A leucine on a loop of the target, a cysteine desulfurase from an unclassified Lactobacillus, stands out at this site: side chains from two helices of a 63-residue minibinder gather around it. Every effect described here rests on a model's assessment of a predicted interface, so structures and outcomes alike are computed, not measured.

Target sequence: MLKEVNTIKGDDKSYRVNKNIKRYSLTDVGFAKTKRGNFVMQRSLDPMDPYTAKKKLKIAIDGDLKLLDMSTTDASGLRAIDIFKNTGDKEAIEQYHFLINNLLDREILEIDE

Starting binder: NNPNYMPGFTAFELRDFAAELGLDLSDEELFNRFVDLYLANGITDDDAELVRIIREFKAEVQQ

Predicted complex (target, then binder):
């Protein structure tokens, strides 16, 4: 769901759209606009096997750049999964943090504190 | 730079569209069953095809 603040399943950190966000920054990092006018980026959480990405990070930002949706998903990009469940998937967690840190550095997201 | 493609609708867009047609997919297990049908019909961003898929799923779960 698009919300002002969002957190993926199993994480303890929450994020929001960066107050300095620029529309061109979204297209630069690979967000694409959907038919319904949302900006969506999807990335593999399996960096060694991108063709059979079993887990994905999906980030959506609404057309007004105010609301955020975040999920880690299965290969379909539609079913939410918990990458932290049990002992956690360490490779997926590392890739998730790498991707989030890039979005923070590019002023697309910010930490909600 | 094209690491991933933009498939048709996002998960929240599918839920929103279904709700507009009177199908509540807020339940995760029910939504995942809908996703099975959506993927079986190919990933579409066409509204008319999505309407057909939603109506098919409604008929299936409301027997």

That leucine is Leu78, and the site also spans target strands and a positively charged loop carrying Lys35 and Arg36. Every replacement is made in the baseline, the best binder so far.

## Positions 45 and 47

Is predicted binding enhanced by changing aspartate 45 to arginine and aspartate 47 to phenylalanine? No, it is greatly diminished. Binder Asp45, in a loop, makes a backbone hydrogen bond with target Lys35, which Asp47 in helix 3 only grazes. Arginine may repel this positive region, but the variant cannot be placed reliably, and neither replacement is tested alone.

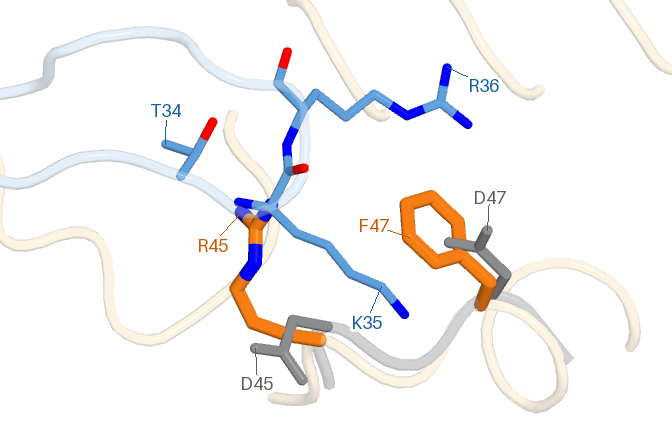
Aspartate 45 to arginine and aspartate 47 to phenylalanine, overlaid on the earlier pose near target Lys35, with old side chains gray, new ones orange and target residues blue. In every panel, a dashed line is a polar contact in that particular model; some don't hold up in repeat predictions, and the text doesn't count them.

## Positions 14 and 35

Are leucine 14 to valine and valine 35 to tyrosine predicted to strengthen or weaken binding? They are predicted to weaken it sharply. Both original residues, in binder helices 1 and 2, rest against target Leu78. Shrinking one and enlarging the other may spoil that nonpolar fit, although no dependable pose emerges.

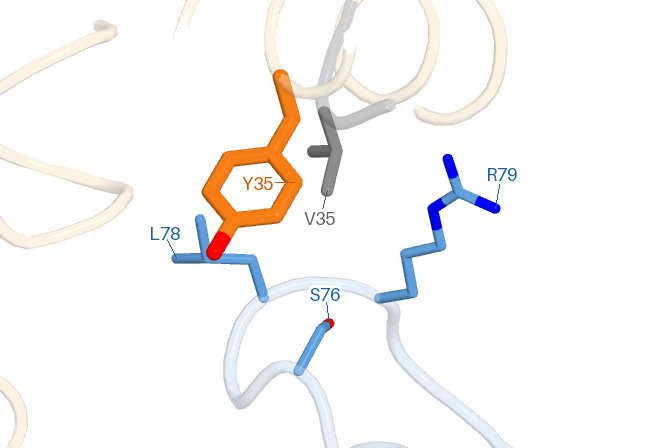
Valine 35 to tyrosine near target Leu78 and Arg79.

## Position 10

What's the likely effect of threonine 10 to aspartate? A gain in binding is predicted, and this variant becomes the baseline. The loop residue stays against target Val40 and adds a salt bridge to Lys58. That attraction apparently outweighs the like charge of nearby target Asp69.

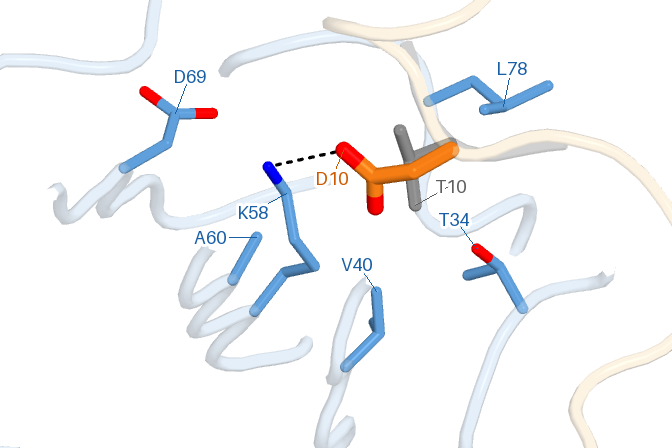
Threonine 10 to aspartate near target Val40, Lys58 and Asp69.

## Position 13

Does glutamate 13 to aspartate enhance predicted binding? No, it falls steeply. From helix 1, binder Glu13 hydrogen-bonds to target Thr34 and Asn38. Aspartate, equally charged but one carbon shorter, retains only the contact with target Arg36, and binder Met6 loses its backbone bond to target Lys33. Reach seems to matter here.

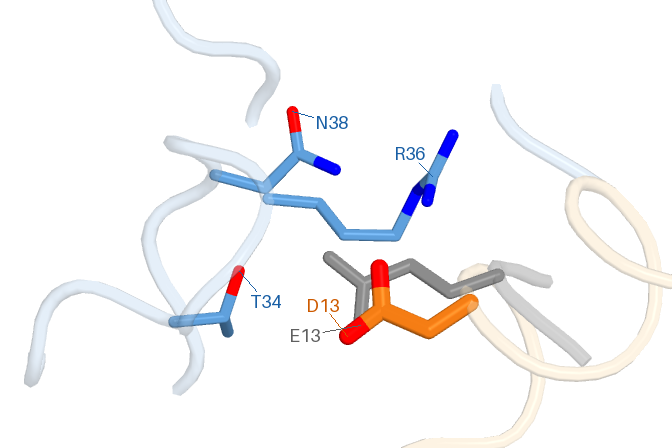
Glutamate 13 to aspartate near target Thr34, Arg36 and Asn38.

## Positions 3 and 4

Should proline 3 to phenylalanine with asparagine 4 to proline strengthen or weaken binding? The pair is predicted to strengthen it, and both join the baseline. Binder Pro3 has no stable partner, whereas Phe3 nestles among target Arg23, Leu26, Thr27, Phe31, Lys33 and Phe39. Where binder Asn4 only brushes target Lys33, Pro4 shares a backbone hydrogen bond with it and meets Ala32. Aromatic burial and a stiffer loop could both contribute.

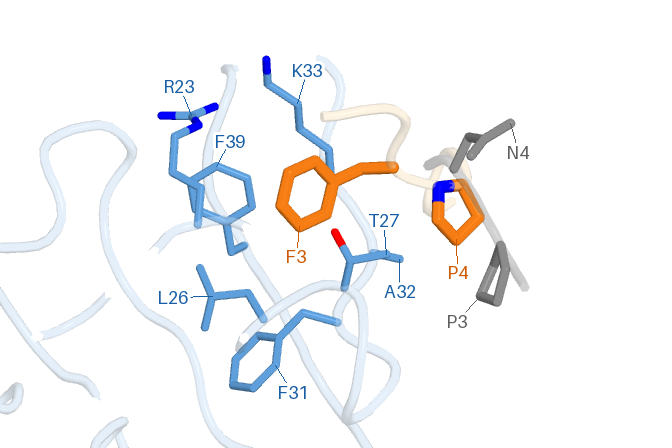
Proline 3 to phenylalanine and asparagine 4 to proline near target Phe31, Lys33 and Phe39, with the old binder overlaid on the new pose.

## Position 17

What should we expect from phenylalanine 17 to methionine? Likely no real change. Flexible methionine in helix 1 lies against target Arg36, which the baseline's ring scarcely reaches, but the closer contact brings no evident benefit.

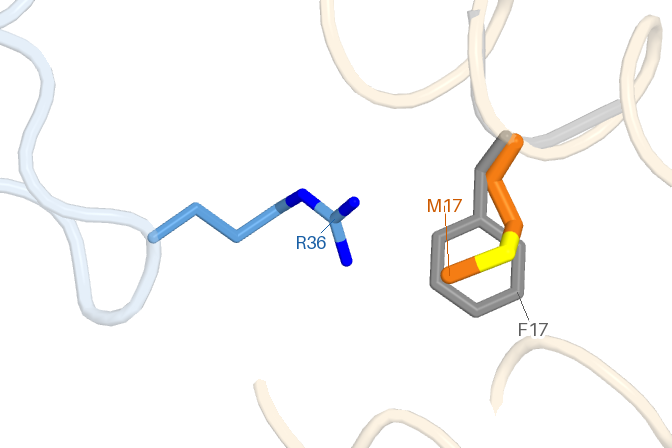
Phenylalanine 17 to methionine beside target Arg36.

## Position 6

Is modelled binding enhanced by methionine 6 to tryptophan? No, it is essentially unaltered. Both loop residues touch target Thr34 and Val40 and bond to the Lys33 backbone. The larger ring also reaches target Ala32 and Gln42, suggesting spare room that need not be filled.

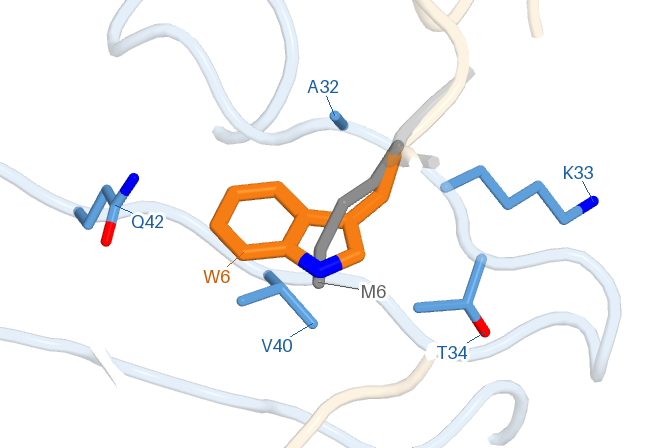
Methionine 6 to tryptophan near target Ala32, Val40 and Gln42.

## Positions 2 and 17

Do asparagine 2 to phenylalanine and phenylalanine 17 to methionine strengthen or weaken binding? Neither; predicted binding stays about the same. Loop position 2 goes from no lasting contact to skimming target Thr27, while position 17 only skims Arg36 with either side chain.

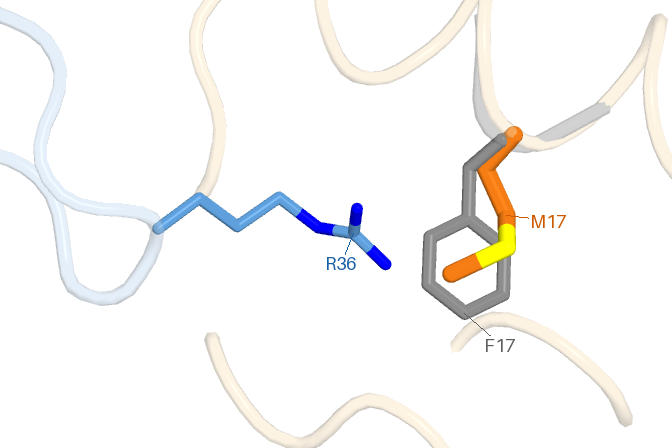
Phenylalanine 17 to methionine near target Arg36.

## Positions 21 and 43

What's the likely effect of leucine 21 to valine with isoleucine 43 to alanine? Likely no real change. These binder positions, in helix 1 and a loop, lack a consistent target contact before and after trimming.

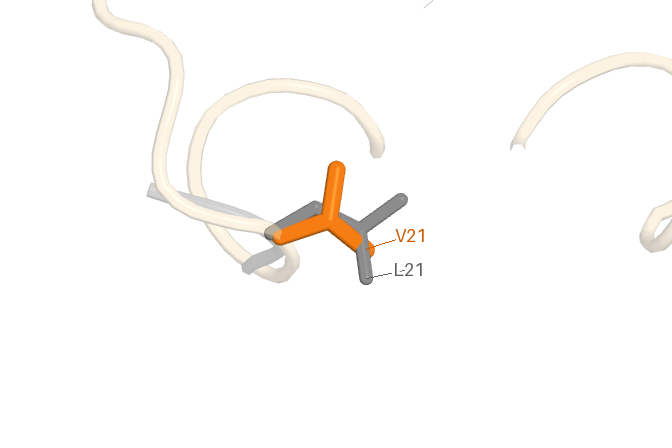
Leucine 21 to valine, with no target residue close enough to draw.

## Position 12

Is predicted binding enhanced by phenylalanine 12 to tyrosine? No, it is diminished. Binder Phe12, in helix 1, fits against target Leu2, Asn38 and Ala60. Tyrosine loses the Ala60 contact, perhaps because its hydroxyl adds length and polarity where the fit is already snug.

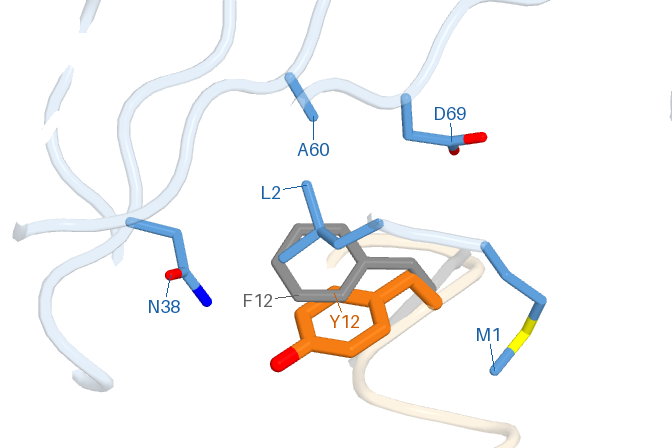
Phenylalanine 12 to tyrosine near target Leu2, Asn38 and Ala60.

## Position 46

Does aspartate 46 to serine strengthen or weaken binding? Neither, according to the prediction. Both loop residues hardly meet target Lys35, so this negative charge appears dispensable.

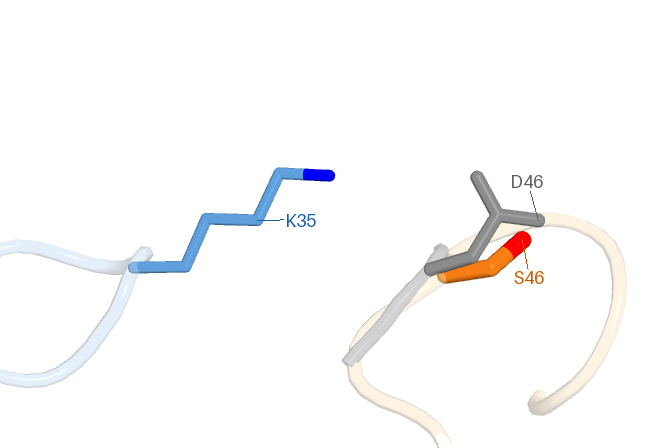
Aspartate 46 to serine beside target Lys35.

## Position 60

What is expected of glutamate 60 to arginine? Likely little difference in binding. The charge reverses, but neither side chain engages the target from this spot in helix 3.

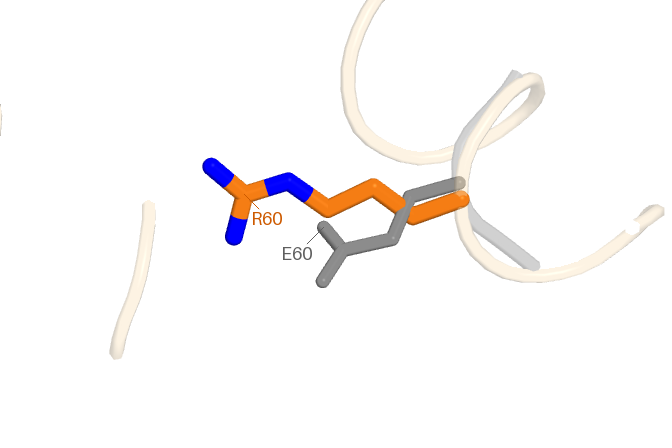
Glutamate 60 to arginine, with no target residue within drawing range.

## Positions 5 and 13

Do tyrosine 5 to arginine and glutamate 13 to alanine enhance computed binding? No, it is greatly diminished. Binder loop residue Tyr5 leans on target Lys35, which arginine merely brushes, and alanine cannot make Glu13's hydrogen bonds. Binder Asp10 also loses its salt bridge to target Lys58, though binder Asp47 gains one to Lys35. The earlier aspartate variant makes position 13 a suspect, but position 5 may contribute.

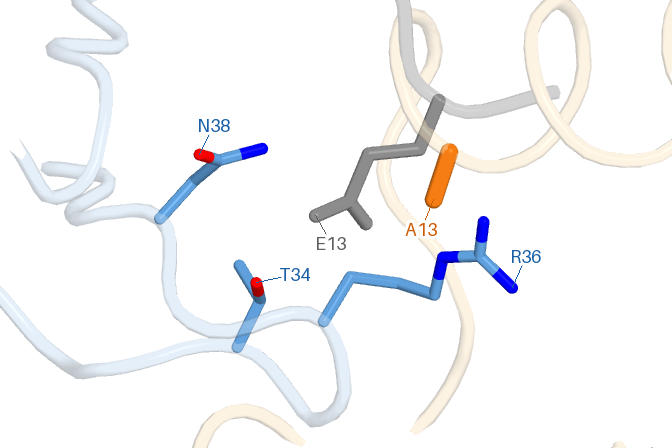
Glutamate 13 to alanine near target Thr34, Arg36 and Asn38.

## Positions 2 and 21

Does asparagine 2 to phenylalanine with leucine 21 to valine strengthen or weaken binding? Neither; predicted binding holds roughly level. Binder Phe2 again gains only a glancing touch on target Thr27, and position 21 remains uninvolved.

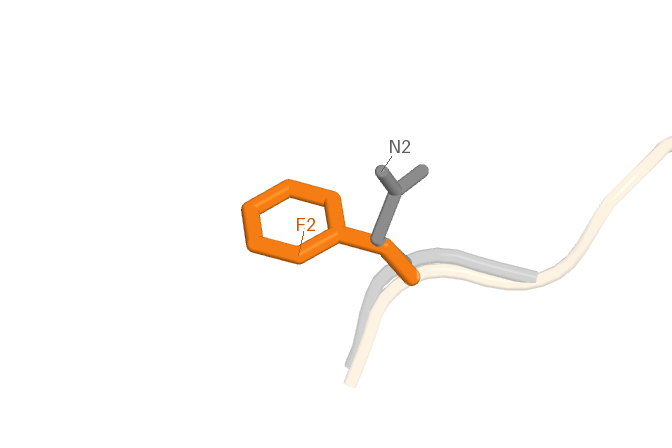
Asparagine 2 to phenylalanine, with no target residue near enough to show.

## Positions 10 and 38

What's the likely effect of aspartate 10 to methionine with tyrosine 38 to glutamate? A large loss in binding is predicted. Methionine cannot form the salt bridge to target Lys58, and glutamate puts a charge where a helix 2 ring covers target Leu78. Either could hurt, but with no trustworthy pose the new contacts are unknown.

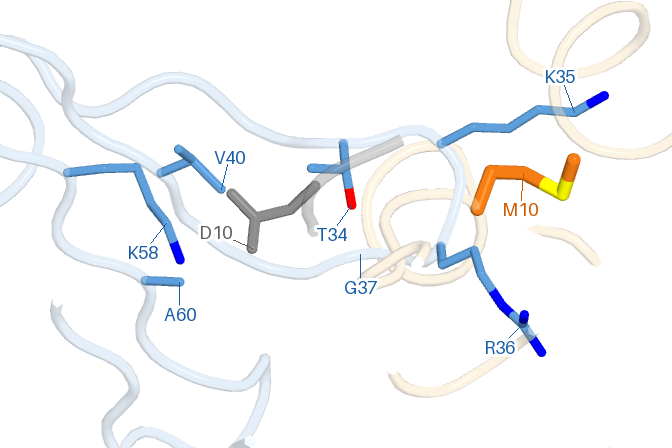
Aspartate 10 to methionine, overlaid on the earlier pose near target Val40 and Lys58.

## Position 35

Is predicted binding enhanced by valine 35 to tyrosine alone? No, it drops sharply. Binder Val35 contacts target Leu78 and Arg79, while tyrosine keeps only Leu78. Farther away, binder Asp10 loses packing against target Lys58, and binder Tyr5 shifts from target Lys35 to Lys33. The bulky ring may push the binder out of place, which could also explain the result when it is paired with leucine 14 to valine.

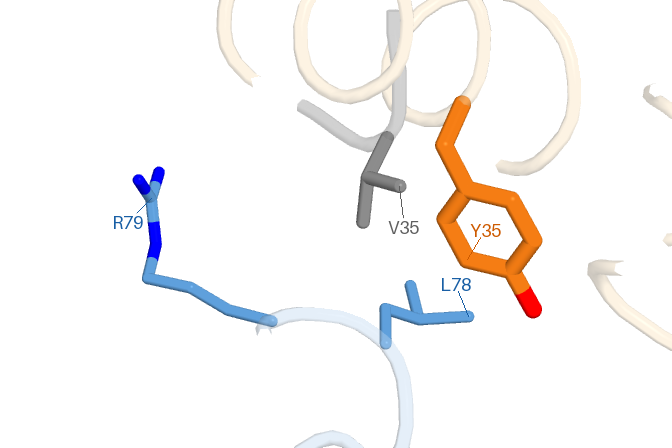
Valine 35 to tyrosine beside target Leu78 and Arg79.

## Positions 12 and 32

Are phenylalanine 12 to tryptophan and asparagine 32 to aspartate predicted to strengthen or weaken binding? They are predicted to weaken it. Tryptophan trades target Leu2, Asn38 and Ala60 for Met1. In helix 2, position 32 keeps touching target Arg79 and adds a salt bridge and backbone hydrogen bond to it, while binder Glu28 loses its bridge to target Lys9. An oversized ring would fit the tyrosine result at position 12, but the two replacements are not separated.

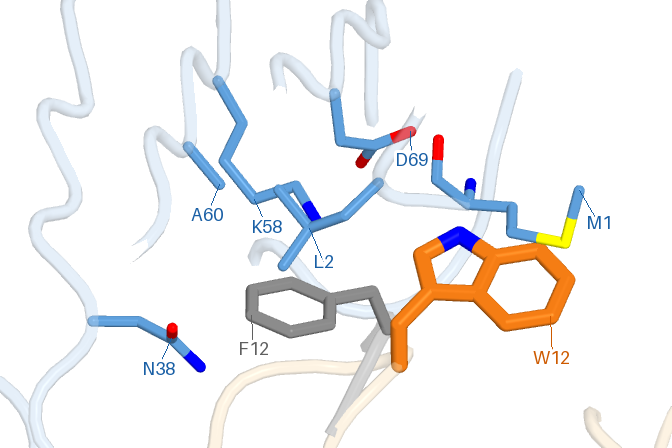
Phenylalanine 12 to tryptophan near target Met1, Leu2, Asn38 and Ala60.

## Positions 17 and 39

What's the likely effect of phenylalanine 17 to leucine with leucine 39 to isoleucine? Likely no real change. Both positions stay nonpolar and peripheral, 17 beside target Arg36 and 39, in helix 2, beside target Ser76 and Arg79.

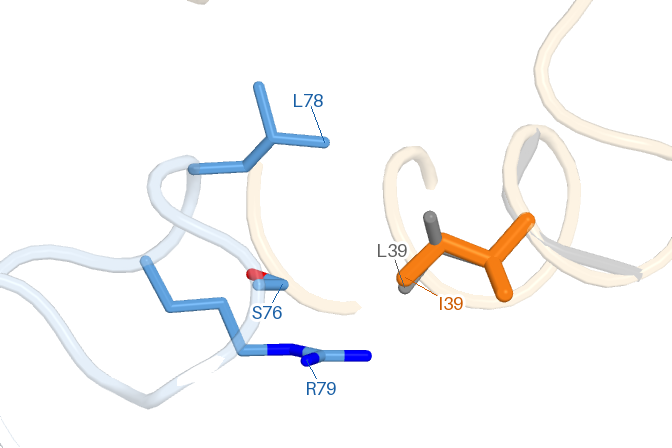
Leucine 39 to isoleucine near target Ser76, Leu78 and Arg79.

## What the predictions favor

The best design carries proline 3 to phenylalanine, asparagine 4 to proline and threonine 10 to aspartate, and its predicted binding is far better than the starting binder's.

Final binder: NNFPYMPGFDAFELRDFAAELGLDLSDEELFNRFVDLYLANGITDDDAELVRIIREFKAEVQQ

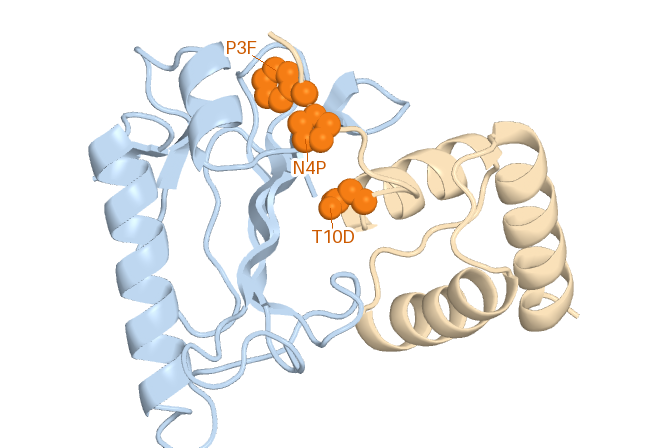
The final complex, with the target pale blue, the binder pale orange and side chains that differ from the start as orange spheres.

The predictions favor a binder whose opening loop pairs Phe3, in the patch around target Phe31 and Phe39, with Pro4 along the Lys33 backbone. They favor well-placed acids: binder Asp10 facing target Lys58, and binder Glu13 with the length to reach target Thr34 and Asn38. Nonpolar packing comes from binder Phe12 against target Leu2 and Ala60, and from binder Ala11, Leu14, Val35 and Tyr38 around target Leu78.

They argue against a shorter side chain at binder position 13, a larger ring at 12 or a bulky aromatic at 35. Paired replacements also cast doubt, less directly, on arginine near target Lys35 and an acid against Leu78. The replacements tried at binder positions 2, 6, 17, 21, 39, 43, 46 and 60 make little predicted difference, leaving room for variation there.